Target, thioredoxin reductase from the FCB group (possibly a single domain): MNEITLYGADWCPDCRRAKAFLIENNVDYTFIDVDLDEAATKKVEAINKGKRIIPTLIINGKSYTNPDNAALSSILGINEQGRVILYGADWCPDCIKSKSFLVDNKINFQYINIDENEWAIPIIEKINSGKRKIPTILINEDILVEPENEALRIALKLDEEKITKVFDSIIIGAGAAGLTTSIYAQRDRFSTLILEKKRLVEMPF

Starting design, an 80-residue minibinder: MEKVKKVLLTNENGQRWIAEAEKSLVEIDGNLIYIEIKGDKAEFVILTPRARLIQFTLRAREIIDIAGITIYAVAKGEEQ

Folding the sequences together gives this model.
């Protein structure tokens, strides 16, 4: 857990930028409005050689004067994680199966238990045309509803690291059915973008 | 503590949405935004198009710019 205090003001664009960055990355912080707190103003001035420069952040006891988002990312050790979300429930056998597959393949994912997070239900229903289908698994722009493990393997690109980089197309999408058709049916919103970036060209059908 | 009456949302194009119900789901620029007004606060969950989940709370008269959207929690009794 980081201890973060942000000294700033709501009218300050750099303060708004810093706050948005922390919130977008689920980083807890305490906001102190320097316009409402004379002691906070004095502290900011002491940090900044007499100048009231905002935002000024205290992160784990160290002061940072108007850090940009790249600096905040470095200071806080923020990585691109949680791009895989599994909506499910502990009692759901298909959810257990998909969760086990993700764990076995060492995929970092965010598990959202719909019994504990009522806000997730309308989101899932919106995604699934009004139906509460679990598991629903989001992988970046891809939406997989009640997928088999093979569909997860393809969407997570687990086998592409073993394939040579000379291929940039999916040969199955060019003239075959089967697994590619199943993937298209589950994630048609994003299929074109993924296929155009990760096309494999194989001479044998 | 001042109560939240409604939530105003504005995207970068100037399009506006109003959420006045206790629980609302709004779609703005591919983001799914769940809003729950609980007396003196409004709680938010945003699911972005790239599967990023953002959660935060606004109290009355608070404003945030996030995910390309300006969100304002309107106080009960505020004129407008």

The site centers on a largely hydrophobic patch formed by target helix residues W119, P122, K126 and I127 and strand residues I85, I112 and L138. The binder covers it with strand residues L25, L32, Y34, V45, L47, A51 and L53. At the edges, binder I54, F56 and I66 meet target I23, and salt bridges reach target R16, E80, K126 and E141.

All structures and binding effects described here are computed, not measured. Each mutant is made from the reference, the best design so far, and compared with it. Mutations always refer to the binder.

## Mutant 1

L25T, R50S and F56Y alter a leucine against target P122 and K126, an arginine paired with target E141, and a phenylalanine on target I23. Predicted binding is greatly reduced. No reliable pose emerges, possibly because hydrophobic surface and a salt bridge are lost together.

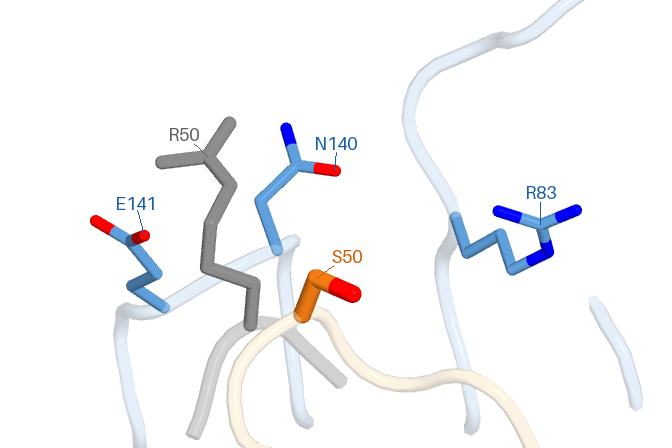
R50S near target R83, N140 and E141, with the old side chain gray, the new one orange and target residues blue. In every panel, a dashed line is a polar contact in that particular model; the text goes by what most predictions agree on, which may be fewer bonds.

## Mutant 2

L47Q replaces a leucine on target L138, R50E reverses the charge paired with target E141, and T57K changes a residue with no lasting contact. The mutant comes out ahead in the prediction and becomes the reference.

Q47 keeps the L138 contact and hydrogen-bonds to target Y87. Binder K23 gains a salt bridge with target E118, and binder L53 reaches target I85. These gains may outweigh placing E50 beside the like-charged E141, while K57 has no steady partner. No mutation can be credited individually.

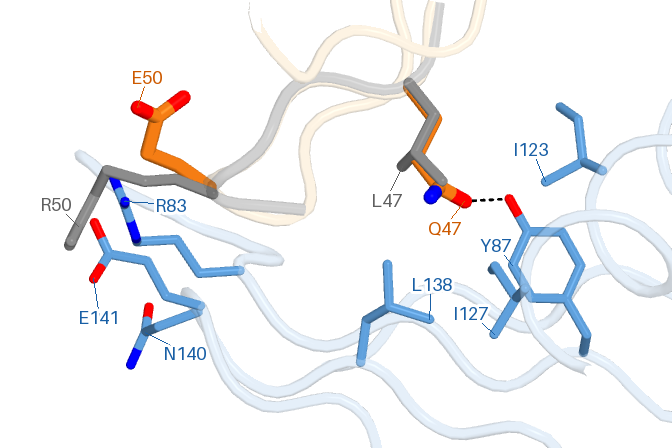
L47Q and R50E with target Y87, L138 and E141.

## Mutant 3

I66K puts a charge on strand 7, where isoleucine touches target I23 and E24. Predicted binding is improved, and K66 joins the reference.

The lysine forms a salt bridge with target D28, and binder R52 gains a hydrogen bond to the backbone of target N26. Binder I54 and F56 leave target I23. This edge appears to shift, trading hydrophobic contact for polar pairing that suits an acidic loop.

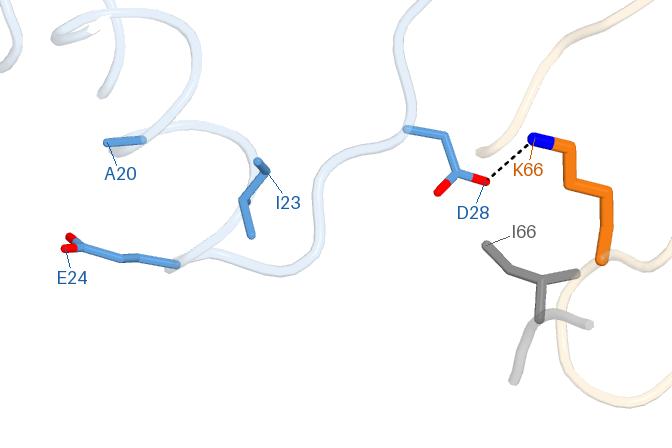
I66K with target I23, E24 and D28.

## Mutant 4

L25Y and Y34I change residues covering the target helix, at P122, I123 and K126 and at W119 and P122 respectively. P49R changes a loop proline grazing target N140 and E141. The set is computed to be strongly unfavorable, with no dependable pose. Exchanging large and small side chains may spoil the fit along the helix.

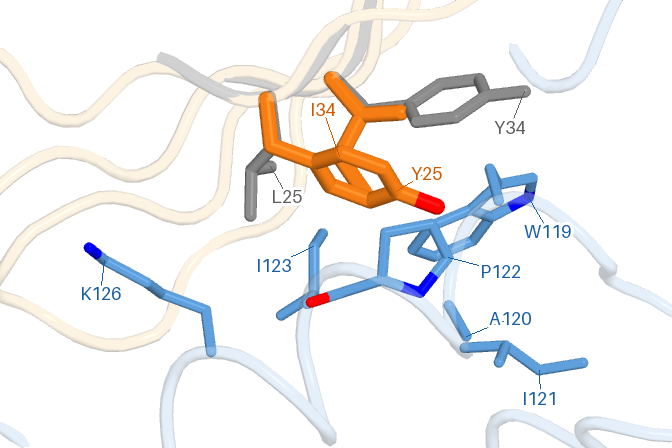
L25Y and Y34I overlaid on the reference pose, near target W119, P122 and K126.

## Mutant 5

L32M alters the contact with target K126 and I127, P49R the lightly engaged loop, and A51G an alanine nestled among target R83, I85, L138 and N140. The mutant falls far behind in the prediction and cannot be placed reliably. Losing the alanine methyl and the proline's rigidity could loosen this corner.

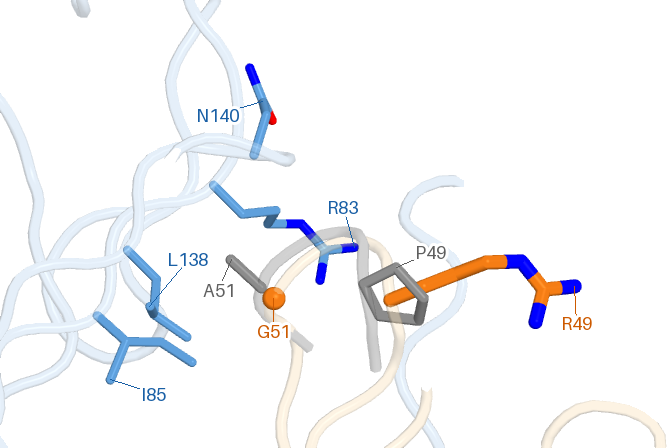
A51G and P49R overlaid on the reference pose, near target I85, L138 and N140.

## Mutant 6

L25R and L32I replace the leucines flanking target K126, and Q47R replaces the hydrogen-bond partner of target Y87. Predicted binding drops sharply, leaving the pose uncertain. Two new positive charges near a hydrophobic patch and a lysine are a plausible cause.

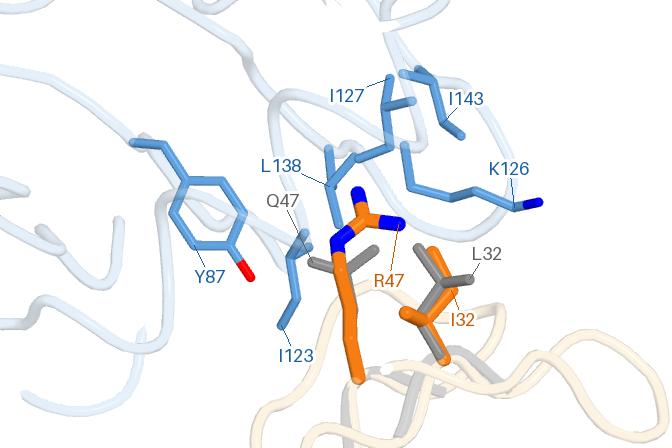
Q47R and L32I overlaid on the reference pose, near target Y87, K126 and I127.

## Mutant 7

V45I enlarges a valine on target W119, Q47Y puts a ring in place of the glutamine at target Y87 and L138, and E50N removes the charge beside target E141. The combination is computed to be highly unfavorable and yields no credible complex. Crowding on strand 5 may outweigh any relief of repulsion.

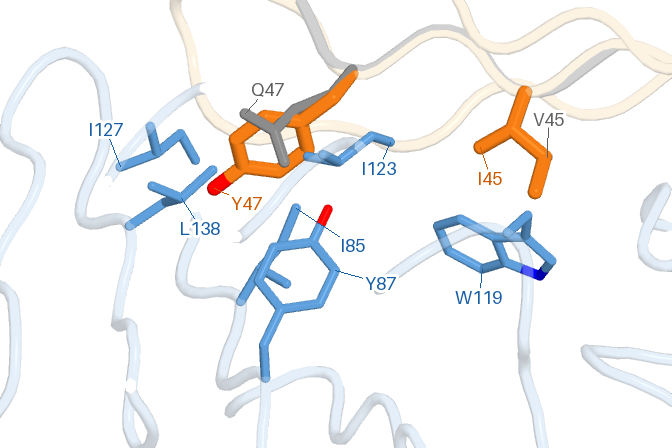
Q47Y and V45I overlaid on the reference pose, near target Y87, W119 and L138.

## Mutant 8

Q47D shortens and charges the side chain at target Y87, K57V changes a residue skimming target M1 and E3, and K66R alters the partner of target D28. The mutant comes out far behind in the prediction, its placement unresolved. Aspartate may be poorly tolerated beside target L138.

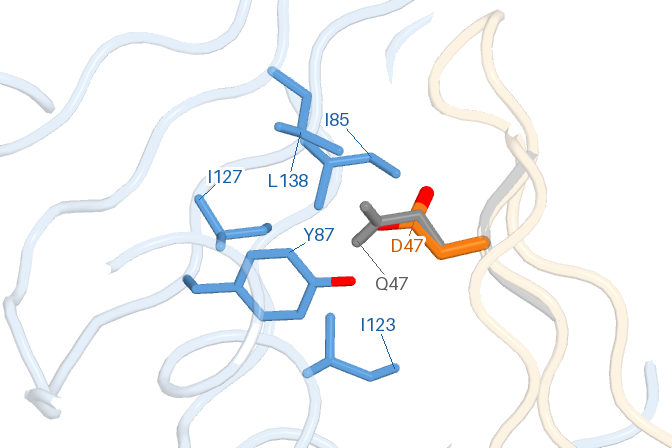
Q47D overlaid on the reference pose, near target Y87, I123 and L138.

## Mutant 9

E27R reverses the charge paired with target K126, A51S adds a hydroxyl near target I85 and L138, and R52K replaces the arginine bonded to the target N26 backbone. Predicted binding is much reduced, and no pose is trustworthy. Turning a salt bridge into repulsion probably contributes.

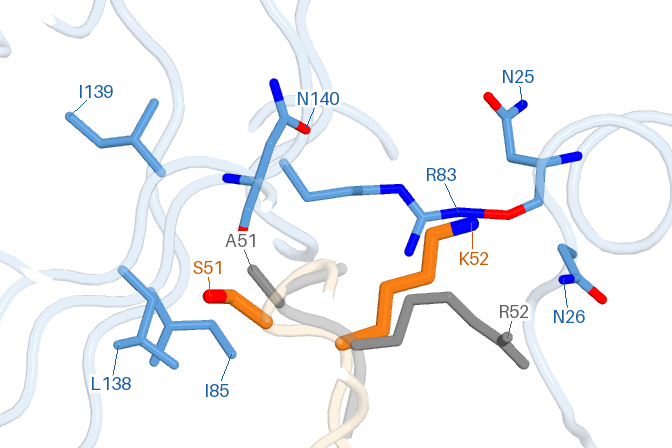
R52K and A51S overlaid on the reference pose, near target N26, R83 and I85.

## Mutant 10

V45A trims the valine resting on target W119. The change is computed to be strongly unfavorable. Alanine still touches W119, and binder Q55 now does too, but binder A51 and L53 both lose target I85. Valine's bulk may therefore keep the neighboring strand seated.

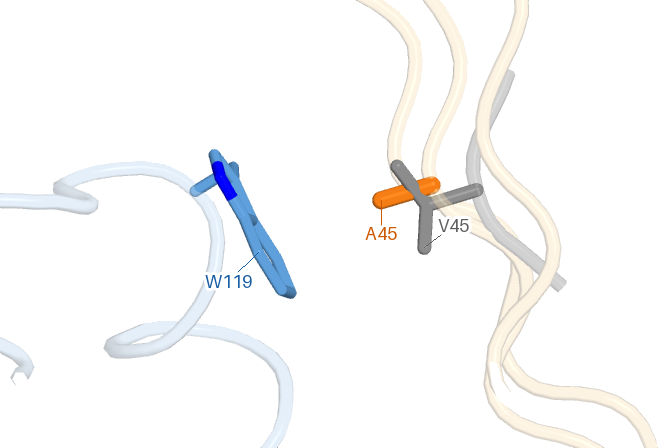
V45A with target W119.

## Mutant 11

V45N makes the contact with target W119 polar, F56L shrinks a residue brushing target E3, and K66R modifies the bridge to target D28. The prediction puts this mutant far behind, without a settled pose. An amide is likely a poor substitute for valine against the tryptophan ring.

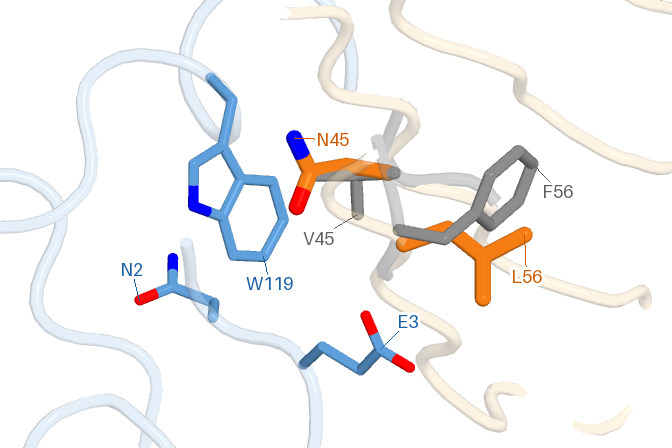
F56L and V45N overlaid on the reference pose, near target N2, E3 and W119.

## Mutant 12

E27Q neutralizes the partner of target K126, A51F greatly enlarges the residue by target I85 and L138, and K66R changes the base facing target D28. Predicted binding is severely reduced, and the complex is poorly defined. The ring may not fit, and the weakened charge pairing could add to the cost.

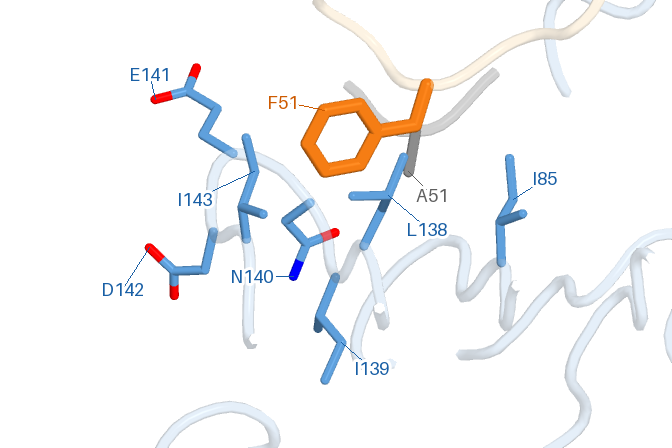
A51F with target I85, L138 and N140.

## Mutant 13

Q55L replaces a strand 6 glutamine lying against target E3. The mutant comes out far behind in the prediction, with no convincing pose. The acidic neighbor may favor a polar amide, although this modest contact hardly explains so large an effect.

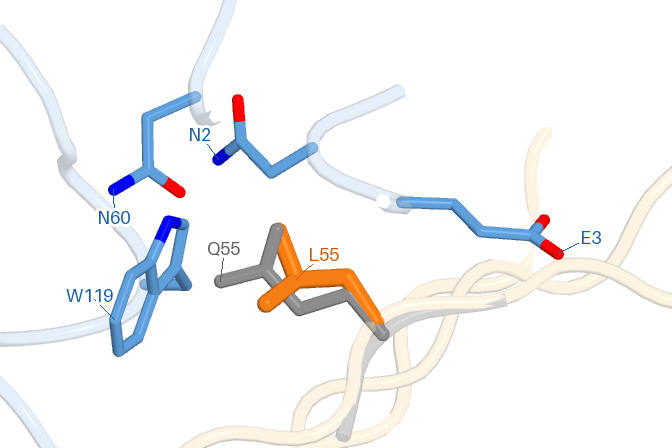
Q55L overlaid on the reference pose, near target E3, N60 and W119.

## Mutant 14

I54D, Q55R and K57L change strand 6 residues that touch target D28, touch E3, and graze M1 and E3, respectively. Together they are computed to be very unfavorable, and docking is unreliable. Aspartate beside target D28 could introduce repulsion.

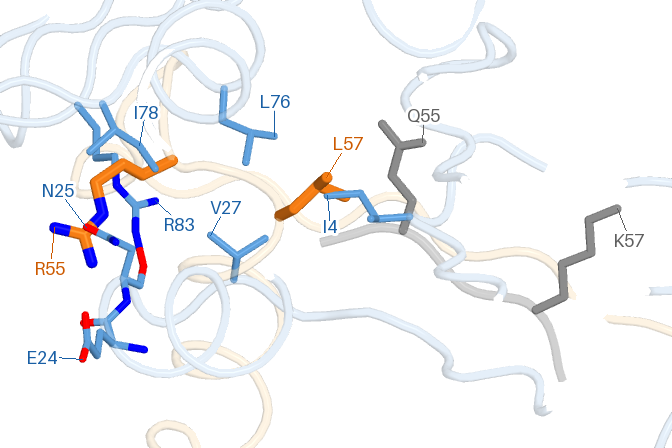
K57L and Q55R overlaid on the reference pose, near target I4, E24 and N25.

## Mutant 15

Q55Y substitutes an aromatic ring for the glutamine against target E3. Predicted binding is greatly reduced, and no clear pose results. Since tyrosine, like leucine, is unfavorable alone despite its hydroxyl, glutamine's slender shape may matter as well as its polarity.

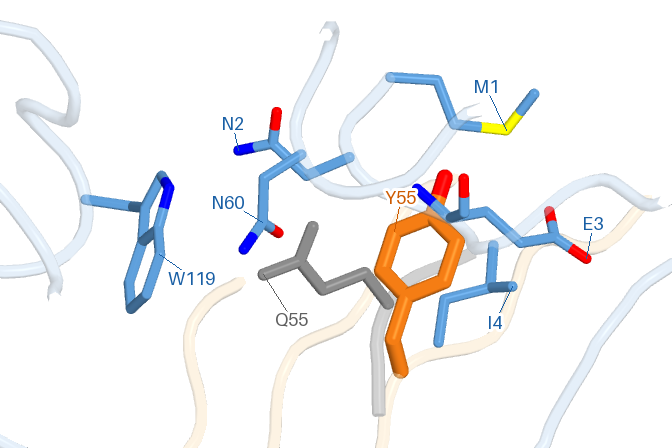
Q55Y overlaid on the reference pose, near target E3, N60 and W119.

## Mutant 16

L32F enlarges the contact with target K126 and I127, V45T adds a hydroxyl at target W119, and A51G removes the methyl by target I85 and L138. The mutant trails badly in the prediction and has no assured placement. Three hydrophobic contacts change at once, so any could be responsible.

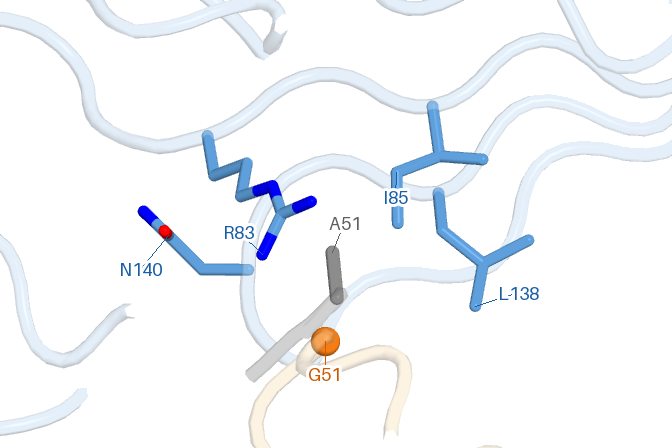
A51G with target R83, I85, L138 and N140.

## Mutant 17

Y34F removes the hydroxyl from the ring on target W119 and P122, while E36K and I63R change residues without lasting target contacts. Predicted binding is improved, and all three enter the reference.

F34 keeps both ring contacts, K36 forms a salt bridge with target E118, and binder L32 now reaches target I123. R63 has no steady partner. The added charge pair is a likely contributor, though it is not tested alone.

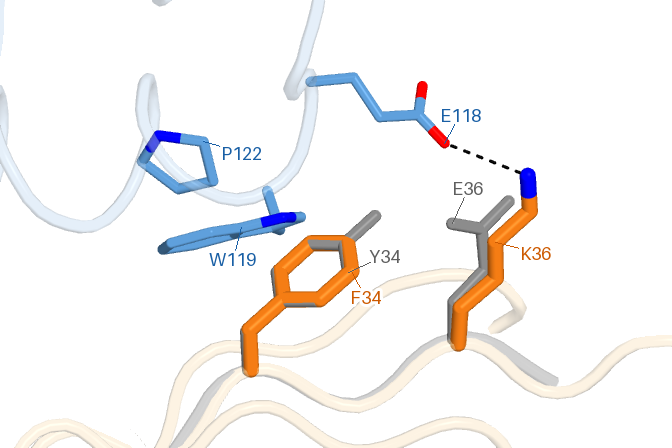
Y34F and E36K with target E118, W119 and P122.

## Mutant 18

Q47W enlarges the residue among target Y87, I123 and L138. R52D reverses the charge of the arginine at target N26 and R83, and F56Y alters a residue skimming target M1, N2 and E3. The set is computed to be strongly unfavorable, giving no reliable pose. Crowding and loss of the N26 hydrogen bond may outweigh any attraction to R83.

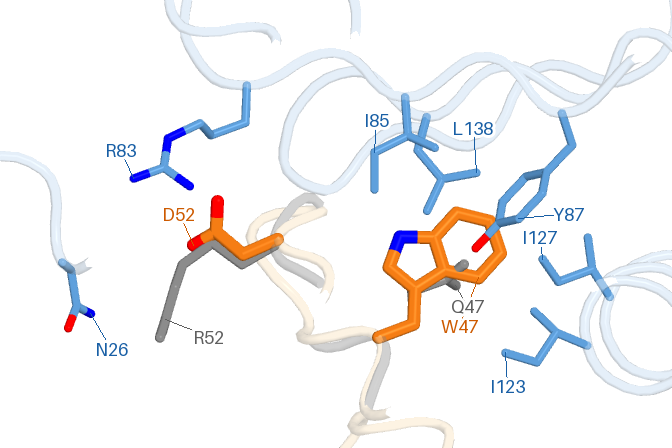
Q47W and R52D overlaid on the reference pose, near target N26, R83 and Y87.

## Final design and target preferences

Mutant 17 is the best design, far ahead of the start in the prediction and with a confidently modelled interface. It carries Y34F, E36K, L47Q, R50E, T57K, I63R and I66K.

Final sequence: MEKVKKVLLTNENGQRWIAEAEKSLVEIDGNLIFIKIKGDKAEFVIQTPEARLIQFKLRARERIDKAGITIYAVAKGEEQ

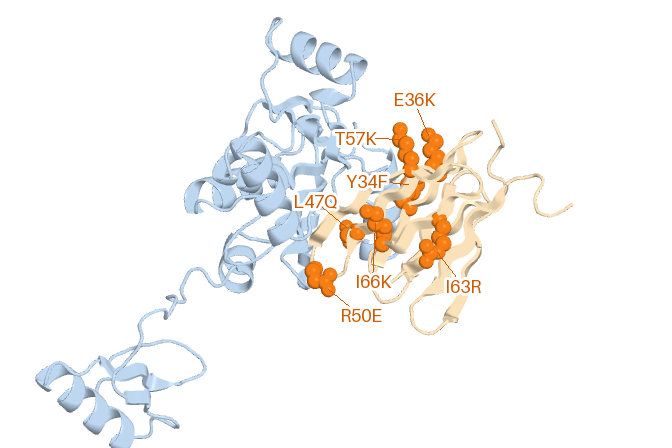
The final complex, with the target pale blue, the binder pale orange and side chains that differ from the start as orange spheres.

The predictions favor a closely fitted hydrophobic center. Binder L25, L32, F34 and V45 cover the target helix from W119 to I127, a small A51 sits by target I85 and L138, and binder L53 spans target I85, I112 and W119. Glutamine at binder position 47 supplies a hydrogen bond to target Y87.

Around this center they favor complementary charges, with binder K23 and K36 at target E118, binder E27 at target K126, and binder K66 at target D28. Binder R52 bonds to the target N26 backbone, while binder Q55 and K57 pair backbone to backbone with target E3 and M1. The original salt bridge to target E141 appears dispensable.

The clearest changes to avoid are alanine at binder position 45 and leucine or tyrosine at 55, each computed to be unfavorable alone. Bulky or charged residues at 47, replacements at 25, 27, 32 and 51, and arginine at 49 or 66 also warrant caution, but they are tested only in combinations, so their individual costs remain unknown.